Q: A loop tyrosine sits amid the binding site on this anti-sigma factor antagonist from Nitrospinota. The target sequence is: MASQGIEIAKANNNGIVSLSLKGYMDMNSSPDVREVLTQHFGGGTKAIIVDLSEVPYIDSSGIATLVEGLQWSHSSEKKFRLVGLTPTVKDIFEIARLLQVFEVFGTLEEATQGV

The starting nanobody is: QVQLQESGGGLVQAGGSLRLSCAASGSIFSITAMGWYRQAPGKEREFVAAILSNGSTVYRDSVKGRFTISRDNAKNTVYLQMNSLKPEDTAVYYCAAEQMIEGRWINYWGQGTQVTVSS

Predicted starting complex, target first:
Amino acid sequence: MASQGIEIAKANNNGIVSLSLKGYMDMNSSPDVREVLTQHFGGGTKAIIVDLSEVPYIDSSGIATLVEGLQWSHSSEKKFRLVGLTPTVKDIFEIARLLQVFEVFGTLEEATQGV
Amino acid sequence: QVQLQESGGGLVQAGGSLRLSCAASGSIFSITAMGWYRQAPGKEREFVAAILSNGSTVYRDSVKGRFTISRDNAKNTVYLQMNSLKPEDTAVYYCAAEQMIEGRWINYWGQGTQVTVSS
């Protein structure tokens, strides 16, 4: 999935899974992100943190993928957090009224507090 | 339902220009973004440019400085001005719209318009 997709860098520190994304979260890349996310639903995962600081645009497919993460966090009583919304993605979240739906932080350090 | 009608594609020499248009009709209330994707033969559809309901624009890096997206709110039409065209810009260009209604997120696609850039 490297040719036109999104770069996904993954780290797991004692059940805190961070995914750093680089590229566009759209219909082409969202299945890859979804596959990685769902592999961490359950088990010893305490939190999933998605770093969006290098994502310049997200469409409805990308948003739906993030909503799956949120649904997991609610049903499992675990954490699903977002980091580093770019200006355009933040505008999209504001227009779609998503900023109060997700836990959003400026930095990865902030997003790991209280996990 | 939202219907998208594209126009403006065609054949052009490298270095030339084209302007694509996309008119939205139907239940256009709550459209949050309109934009363009493109698909070359044998490749995945890729993002090109979008304009949000607040007027903000975003471009794929490979088209920045060459392509300009704009909107005519009175006509519910989005335009893509493509300058300094290159053979690698050859693709079917699809208009897309994103809409949120009652917590549901719906995307709509046009039928596509062919852009061919000859070397």

How do they meet?

A: With each chain numbered sequentially, that tyrosine is target Tyr57, and binder Phe47, Ala50 and Val58 gather around it. The binder's CDR loops also cover helical target residues, including Ile63, Ile92 and Ile95. Every structure and outcome here comes from computation, not from an assay.

Q: Is p.Asn54Arg, in CDR2, likely to strengthen binding?

A: No, it is probably neutral, so the starting design stays. A hydrogen bond to target Asp91 becomes salt bridges to Asp91 and Glu94, but lost packing elsewhere, including binder Leu52 against target Ile95, may offset them.

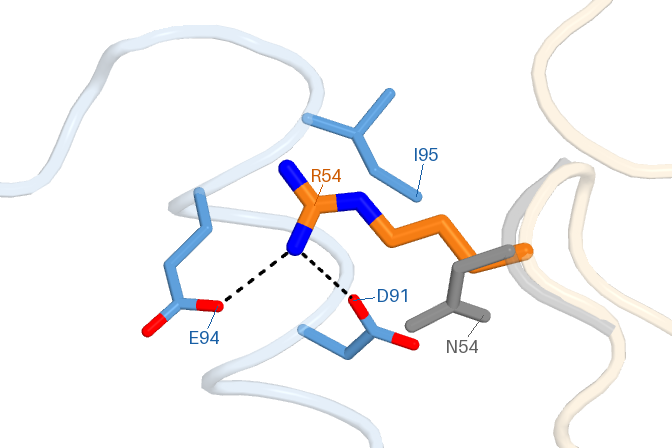
The p.Asn54Arg mutation, old side chain gray and new orange, with target Asp91, Glu94 and Ile95 in blue. Here and below, any dashes link polar atoms that lie close in one sampled model; the text counts only contacts that most of the models share.

Q: True or false: p.Trp105Ala, in CDR3, changes binding very little.

A: False; predicted binding improves greatly, making this the best design so far. Alanine gives up target Ala96 but keeps Ser60 and Ile63. Binder Ile106 gains a backbone hydrogen bond to target Ser60, binder Asn107 meets that serine, and binder Met100 reaches target Leu98. Removing the bulky ring may let the loop settle.

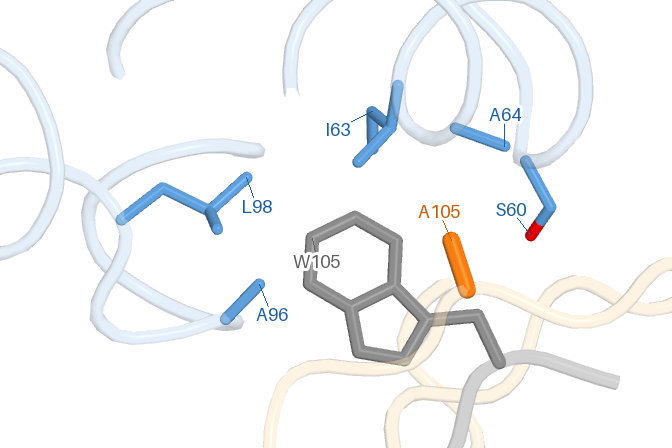
The p.Trp105Ala mutation beside target Ser60, Ile63, Ala96 and Leu98.

Q: What is the net effect of adding p.Ser53Lys/p.Ser56Arg/p.Tyr59Ser/p.Ile106Val, across CDR2 and CDR3?

A: A predicted gain, and all four carry forward. Where serine hydrogen-bonds to target Asp91, Arg56 forms a salt bridge and also lies against target Pro87 and Thr88. Lys53 meets target Ile95 more fully, binder position 59 stays peripheral, and Val106 loses the backbone bond. Arginine's reach and charge plausibly help, but no mutation is isolated here.

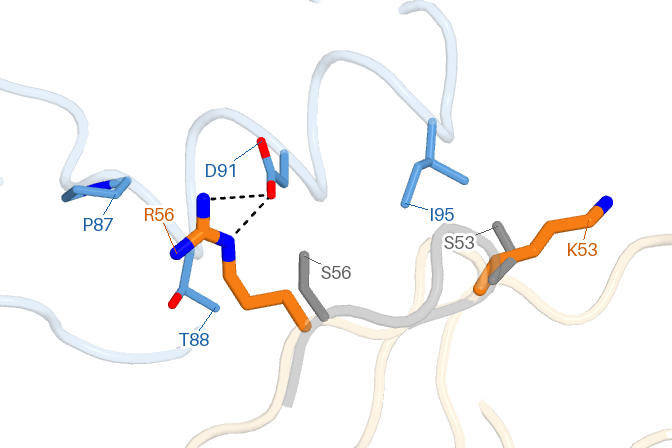
The p.Ser56Arg/p.Ser53Lys mutations with target Pro87, Thr88, Asp91 and Ile95.

Q: Briefly, how does p.Thr32Val/p.Arg56Gly/p.Glu98Asp/p.Asn107Ser, spanning all three CDRs, change binding?

A: It leaves predicted binding about as is, and is not kept. Glycine forfeits the arginine's contacts, while Val32 adds target Ala96 and Asp98 adds a hydrogen bond to target Tyr57. Binder position 107 stays marginal. Gains and losses may cancel.

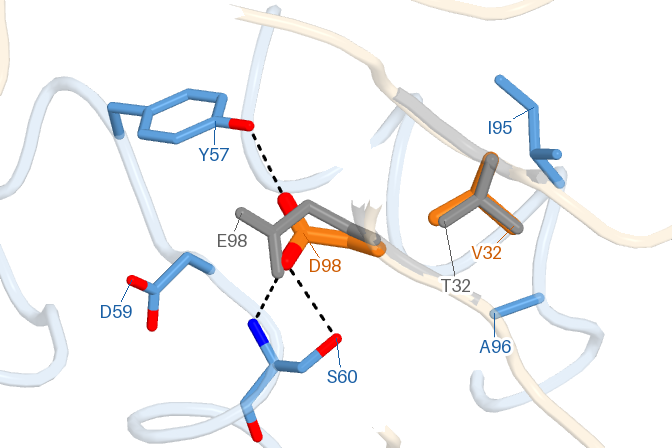
The p.Glu98Asp/p.Thr32Val mutations with target Tyr57, Asp59, Ser60, Ile95 and Ala96.

Q: Is p.Ala105Met a gain-of-affinity mutation?

A: No, computed affinity hardly moves, so alanine stays. Methionine touches the same target residues, Ser60 and Ile63, suggesting that a flexible chain fits but adds little.

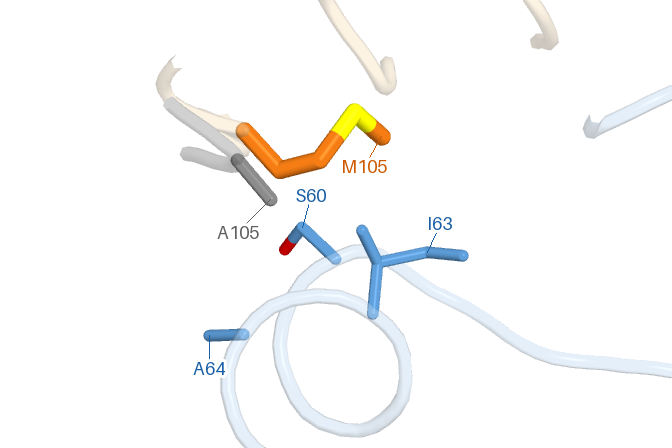
The p.Ala105Met mutation near target Ser60, Ile63 and Ala64.

Q: Is p.Leu52Phe/p.Ser59Tyr/p.Glu98His/p.Asn107Leu, in CDR2 and CDR3, likely to strengthen binding?

A: No, it probably weakens it severely. This candidate cannot be placed reliably, so its contacts are unknown. It replaces Leu52, which rests on target Ile92 and Ile95, and Glu98, which hydrogen-bonds to target Ser60; either could matter.

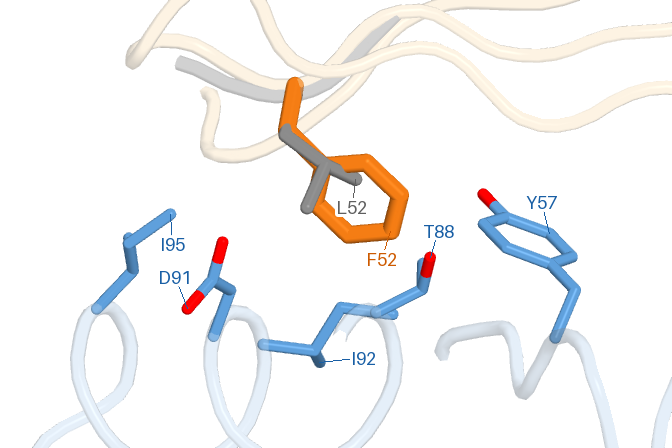
The p.Leu52Phe mutation laid onto the earlier design's pose, near target Tyr57, Ile92 and Ile95.

Q: True or false: against the best design so far, p.Arg56Phe changes binding very little.

A: False; predicted binding deteriorates sharply, and no trustworthy arrangement emerges. Phenylalanine cannot form the salt bridge to target Asp91. Yet glycine is tolerated here alongside other mutations, so a poorly fitting ring may be the larger problem.

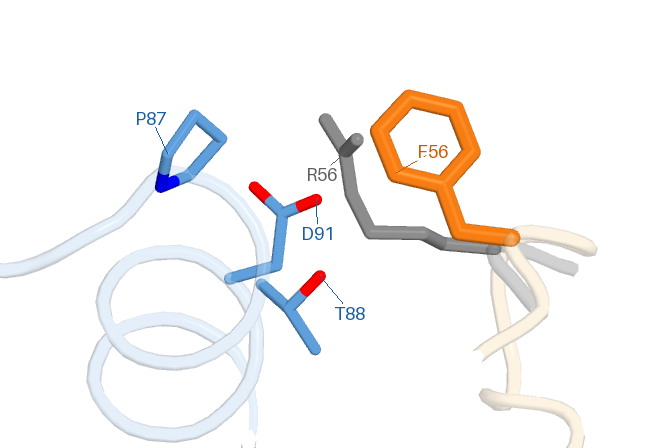
The p.Arg56Phe mutation with target Pro87, Thr88 and Asp91.

Q: What is the net effect of p.Lys53Tyr/p.Val58Met/p.Glu98His/p.Val106Ser, again in CDR2 and CDR3?

A: A large predicted loss. Tyr53 keeps target Ile95, Met58 trades target Thr88 for Pro56, and Ser106 remains marginal. His98 loses glutamate's hydrogen bonds to target Ser60. Both candidates carrying this histidine fare badly, which casts suspicion on it without isolating it.

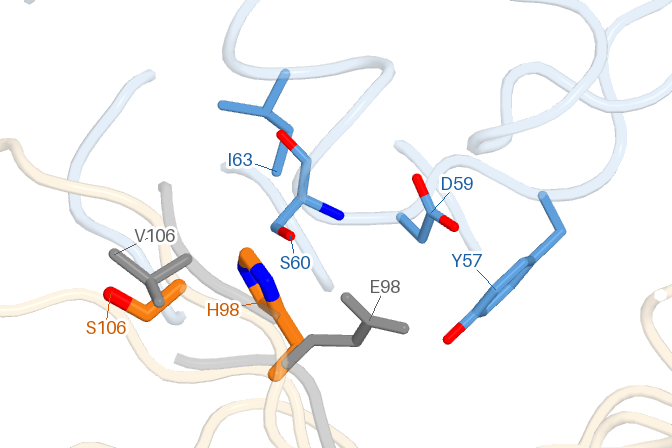
The p.Glu98His/p.Val106Ser mutations near target Tyr57, Asp59, Ser60 and Ile63.

Q: How does p.Leu52Met change binding?

A: It erodes predicted binding heavily. This CDR2 side chain keeps target Ile92 but exchanges Ile95 for Thr88. Branched leucine may fit the paired isoleucines better, though that small shift hardly explains so large a loss.

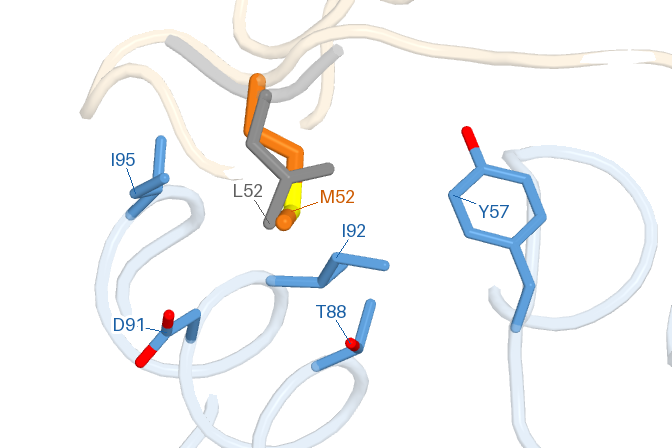
The p.Leu52Met mutation beside target Thr88, Ile92 and Ile95.

Q: Does p.Thr32Phe, in CDR1, raise affinity?

A: Yes, modelled affinity improves, and this becomes the best design so far. Threonine reaches only target Ile95, whereas phenylalanine spans Ile63, Ile92 and Ile95, apparently covering a hydrophobic patch. Binder Leu52 also gains target Thr88.

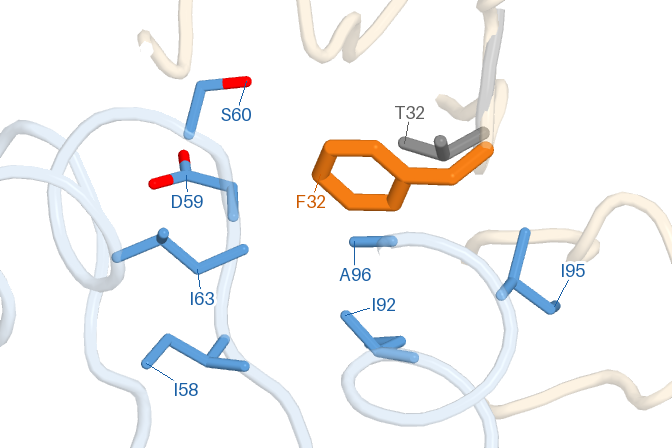
The p.Thr32Phe mutation with target Ile63, Ile92 and Ile95.

Q: Is p.Phe32Asp likely to strengthen binding?

A: No, it probably weakens it greatly. Aspartate retains target Ile95 but loses Ile63 and Ile92, and placing a charge against these nonpolar side chains is likely costly.

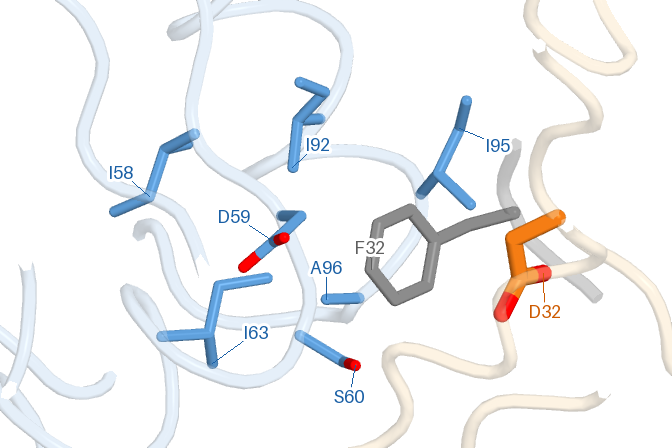
The p.Phe32Asp mutation with target Ile63, Ile92 and Ile95.

Q: True or false: p.Ala33Met, next along CDR1, makes little difference.

A: False; computed binding deteriorates. Alanine just grazes target Tyr57, while methionine presses on Tyr57, Asp59 and Ile92. New hydrogen bonds appear elsewhere, but binder Val106 loses its backbone bond to target Ser60, which is present again in the best design so far. The extra bulk may displace neighbouring loops.

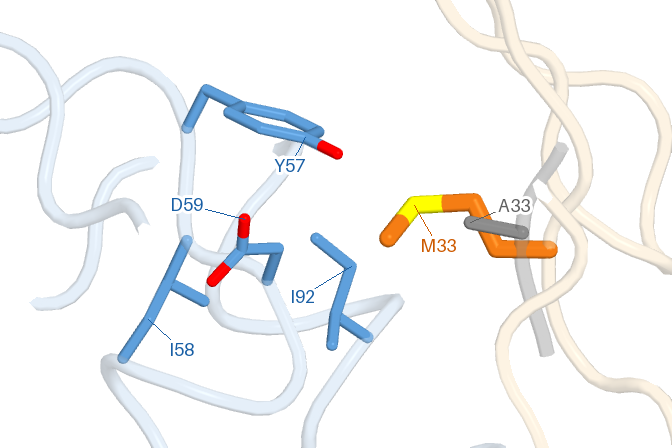
The p.Ala33Met mutation near target Tyr57, Asp59 and Ile92.

Q: What is the net effect of p.Gln99Ala, in CDR3?

A: Essentially none is predicted, and glutamine stays. Either residue only skims target Ser60, so this side chain seems to contribute little.

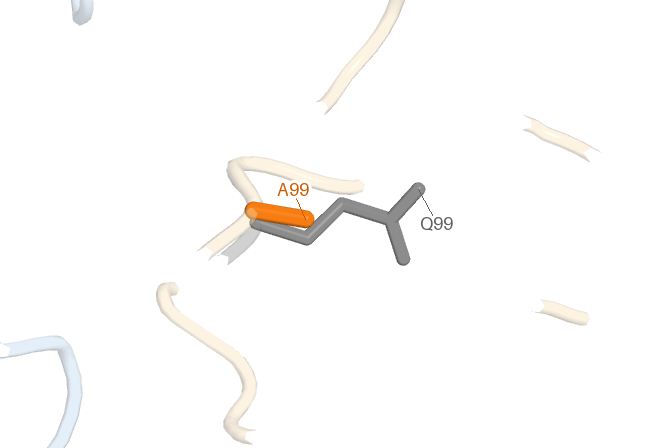
A close-up of p.Gln99Ala, with no target residue near enough to draw.

Q: How does p.Ala33Ile change binding?

A: It erodes modelled binding. Isoleucine adds packing against target Tyr57 and Ile92, but the backbone bond from binder Val106 to target Ser60 again disappears. More contact need not mean a better fit.

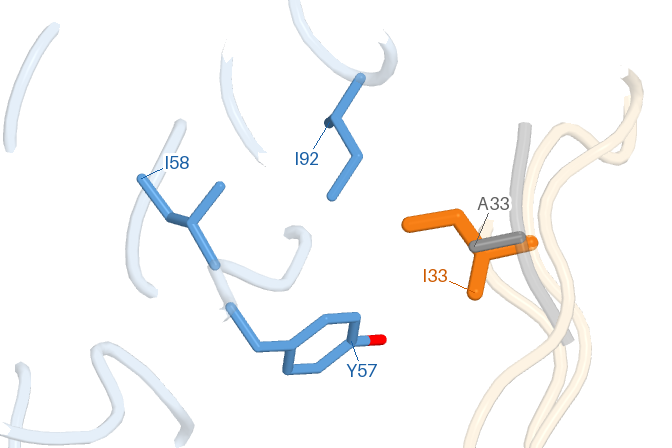
The p.Ala33Ile mutation beside target Tyr57, Ile58 and Ile92.

Q: Is p.Ala50Val, in CDR2, a gain-of-affinity mutation?

A: No, it reduces predicted affinity. Both residues touch target Tyr57, but with valine, binder Leu52 loses target Thr88, Asp91 and Ile95. The added methyl groups may prop the surfaces apart.

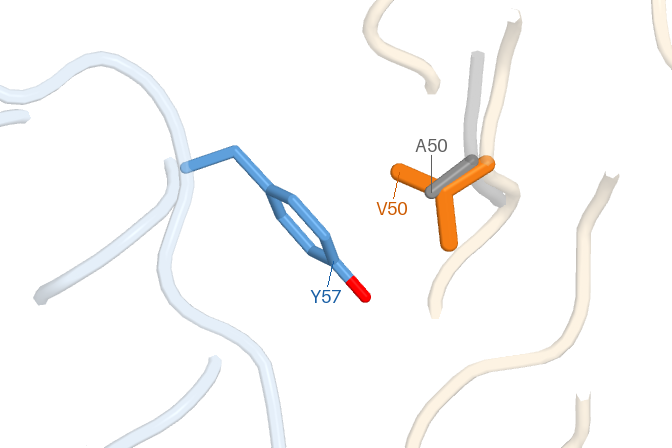
The p.Ala50Val mutation with target Tyr57.

Q: Is p.Ala33Trp likely to strengthen binding?

A: No, it probably weakens it severely. Tryptophan leans on target Tyr57 and Asp59, while binder Phe32 loses target Ile92 and binder Ala105 loses target Ile63. As with methionine and isoleucine, crowding is a plausible cause.

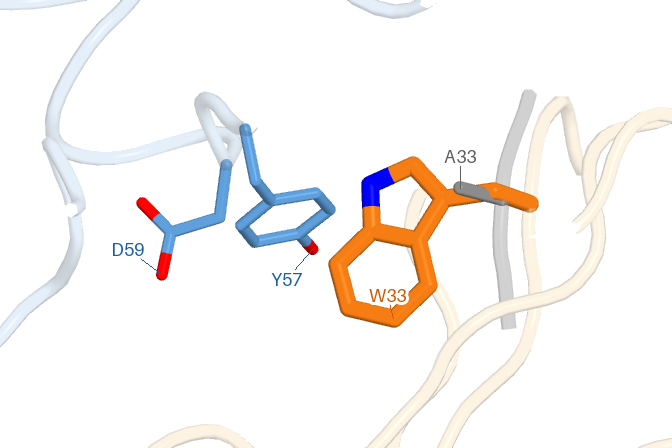
The p.Ala33Trp mutation near target Tyr57 and Asp59.

Q: True or false: p.Ala33Val/p.Gln99Arg/p.Ala105Tyr/p.Val106Tyr changes binding very little.

A: False; predicted binding falls steeply. Val33 meets target Tyr57, Arg99 finds no stable partner, and Tyr105 reaches target Leu98 and hydrogen-bonds to the Ala96 backbone. However, Tyr106 loses the backbone bond to target Ser60, and binder Phe32 leaves target Ile63 and Ile92. Combined bulk may be responsible, but no single mutation can be blamed.

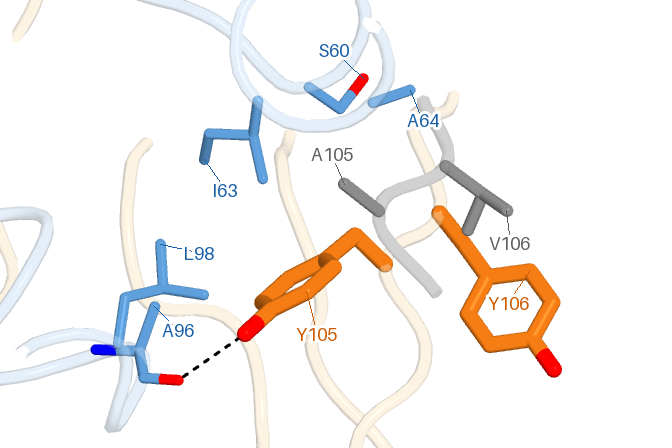
The p.Ala105Tyr/p.Val106Tyr mutations with target Ser60, Ile63, Ala96 and Leu98.

Q: Which candidate comes out best overall?

A: The one carrying p.Thr32Phe/p.Ser53Lys/p.Ser56Arg/p.Tyr59Ser/p.Trp105Ala/p.Ile106Val, predicted to bind far better than the start, with a confidently modelled interface. Its sequence is: QVQLQESGGGLVQAGGSLRLSCAASGSIFSIFAMGWYRQAPGKEREFVAAILKNGRTVSRDSVKGRFTISRDNAKNTVYLQMNSLKPEDTAVYYCAAEQMIEGRAVNYWGQGTQVTVSS

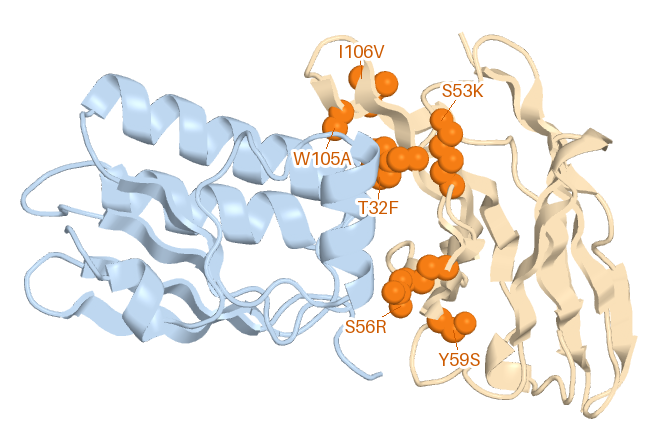
The whole final complex, target pale blue and binder pale orange, with side chains that differ from the start as orange spheres.

Q: What does this target want from a binder?

A: The predictions favor hydrophobic cover for target Ile63, Ile92 and Ile95, supplied by binder Phe32 and Leu52. They favor polar partners for target Asp91, such as binder Asn54 and Arg56, and hydrogen bonds to target Ser60 from an acidic residue at binder position 98 and the backbone at 106. Framework residues complete the modelled interface, notably binder Phe47 on target Tyr24 and Tyr57, and binder Tyr37 bonded to target Asp59, though no candidate varies them.

Elsewhere on the binder, the predictions favor leaving room: alanine at 33 and 50 beside target Tyr57, and alanine or flexible methionine at 105. They argue against larger residues at 33 or 50, aspartate at 32, methionine at 52, phenylalanine at 56, tryptophan at 105 and, less certainly, histidine at 98.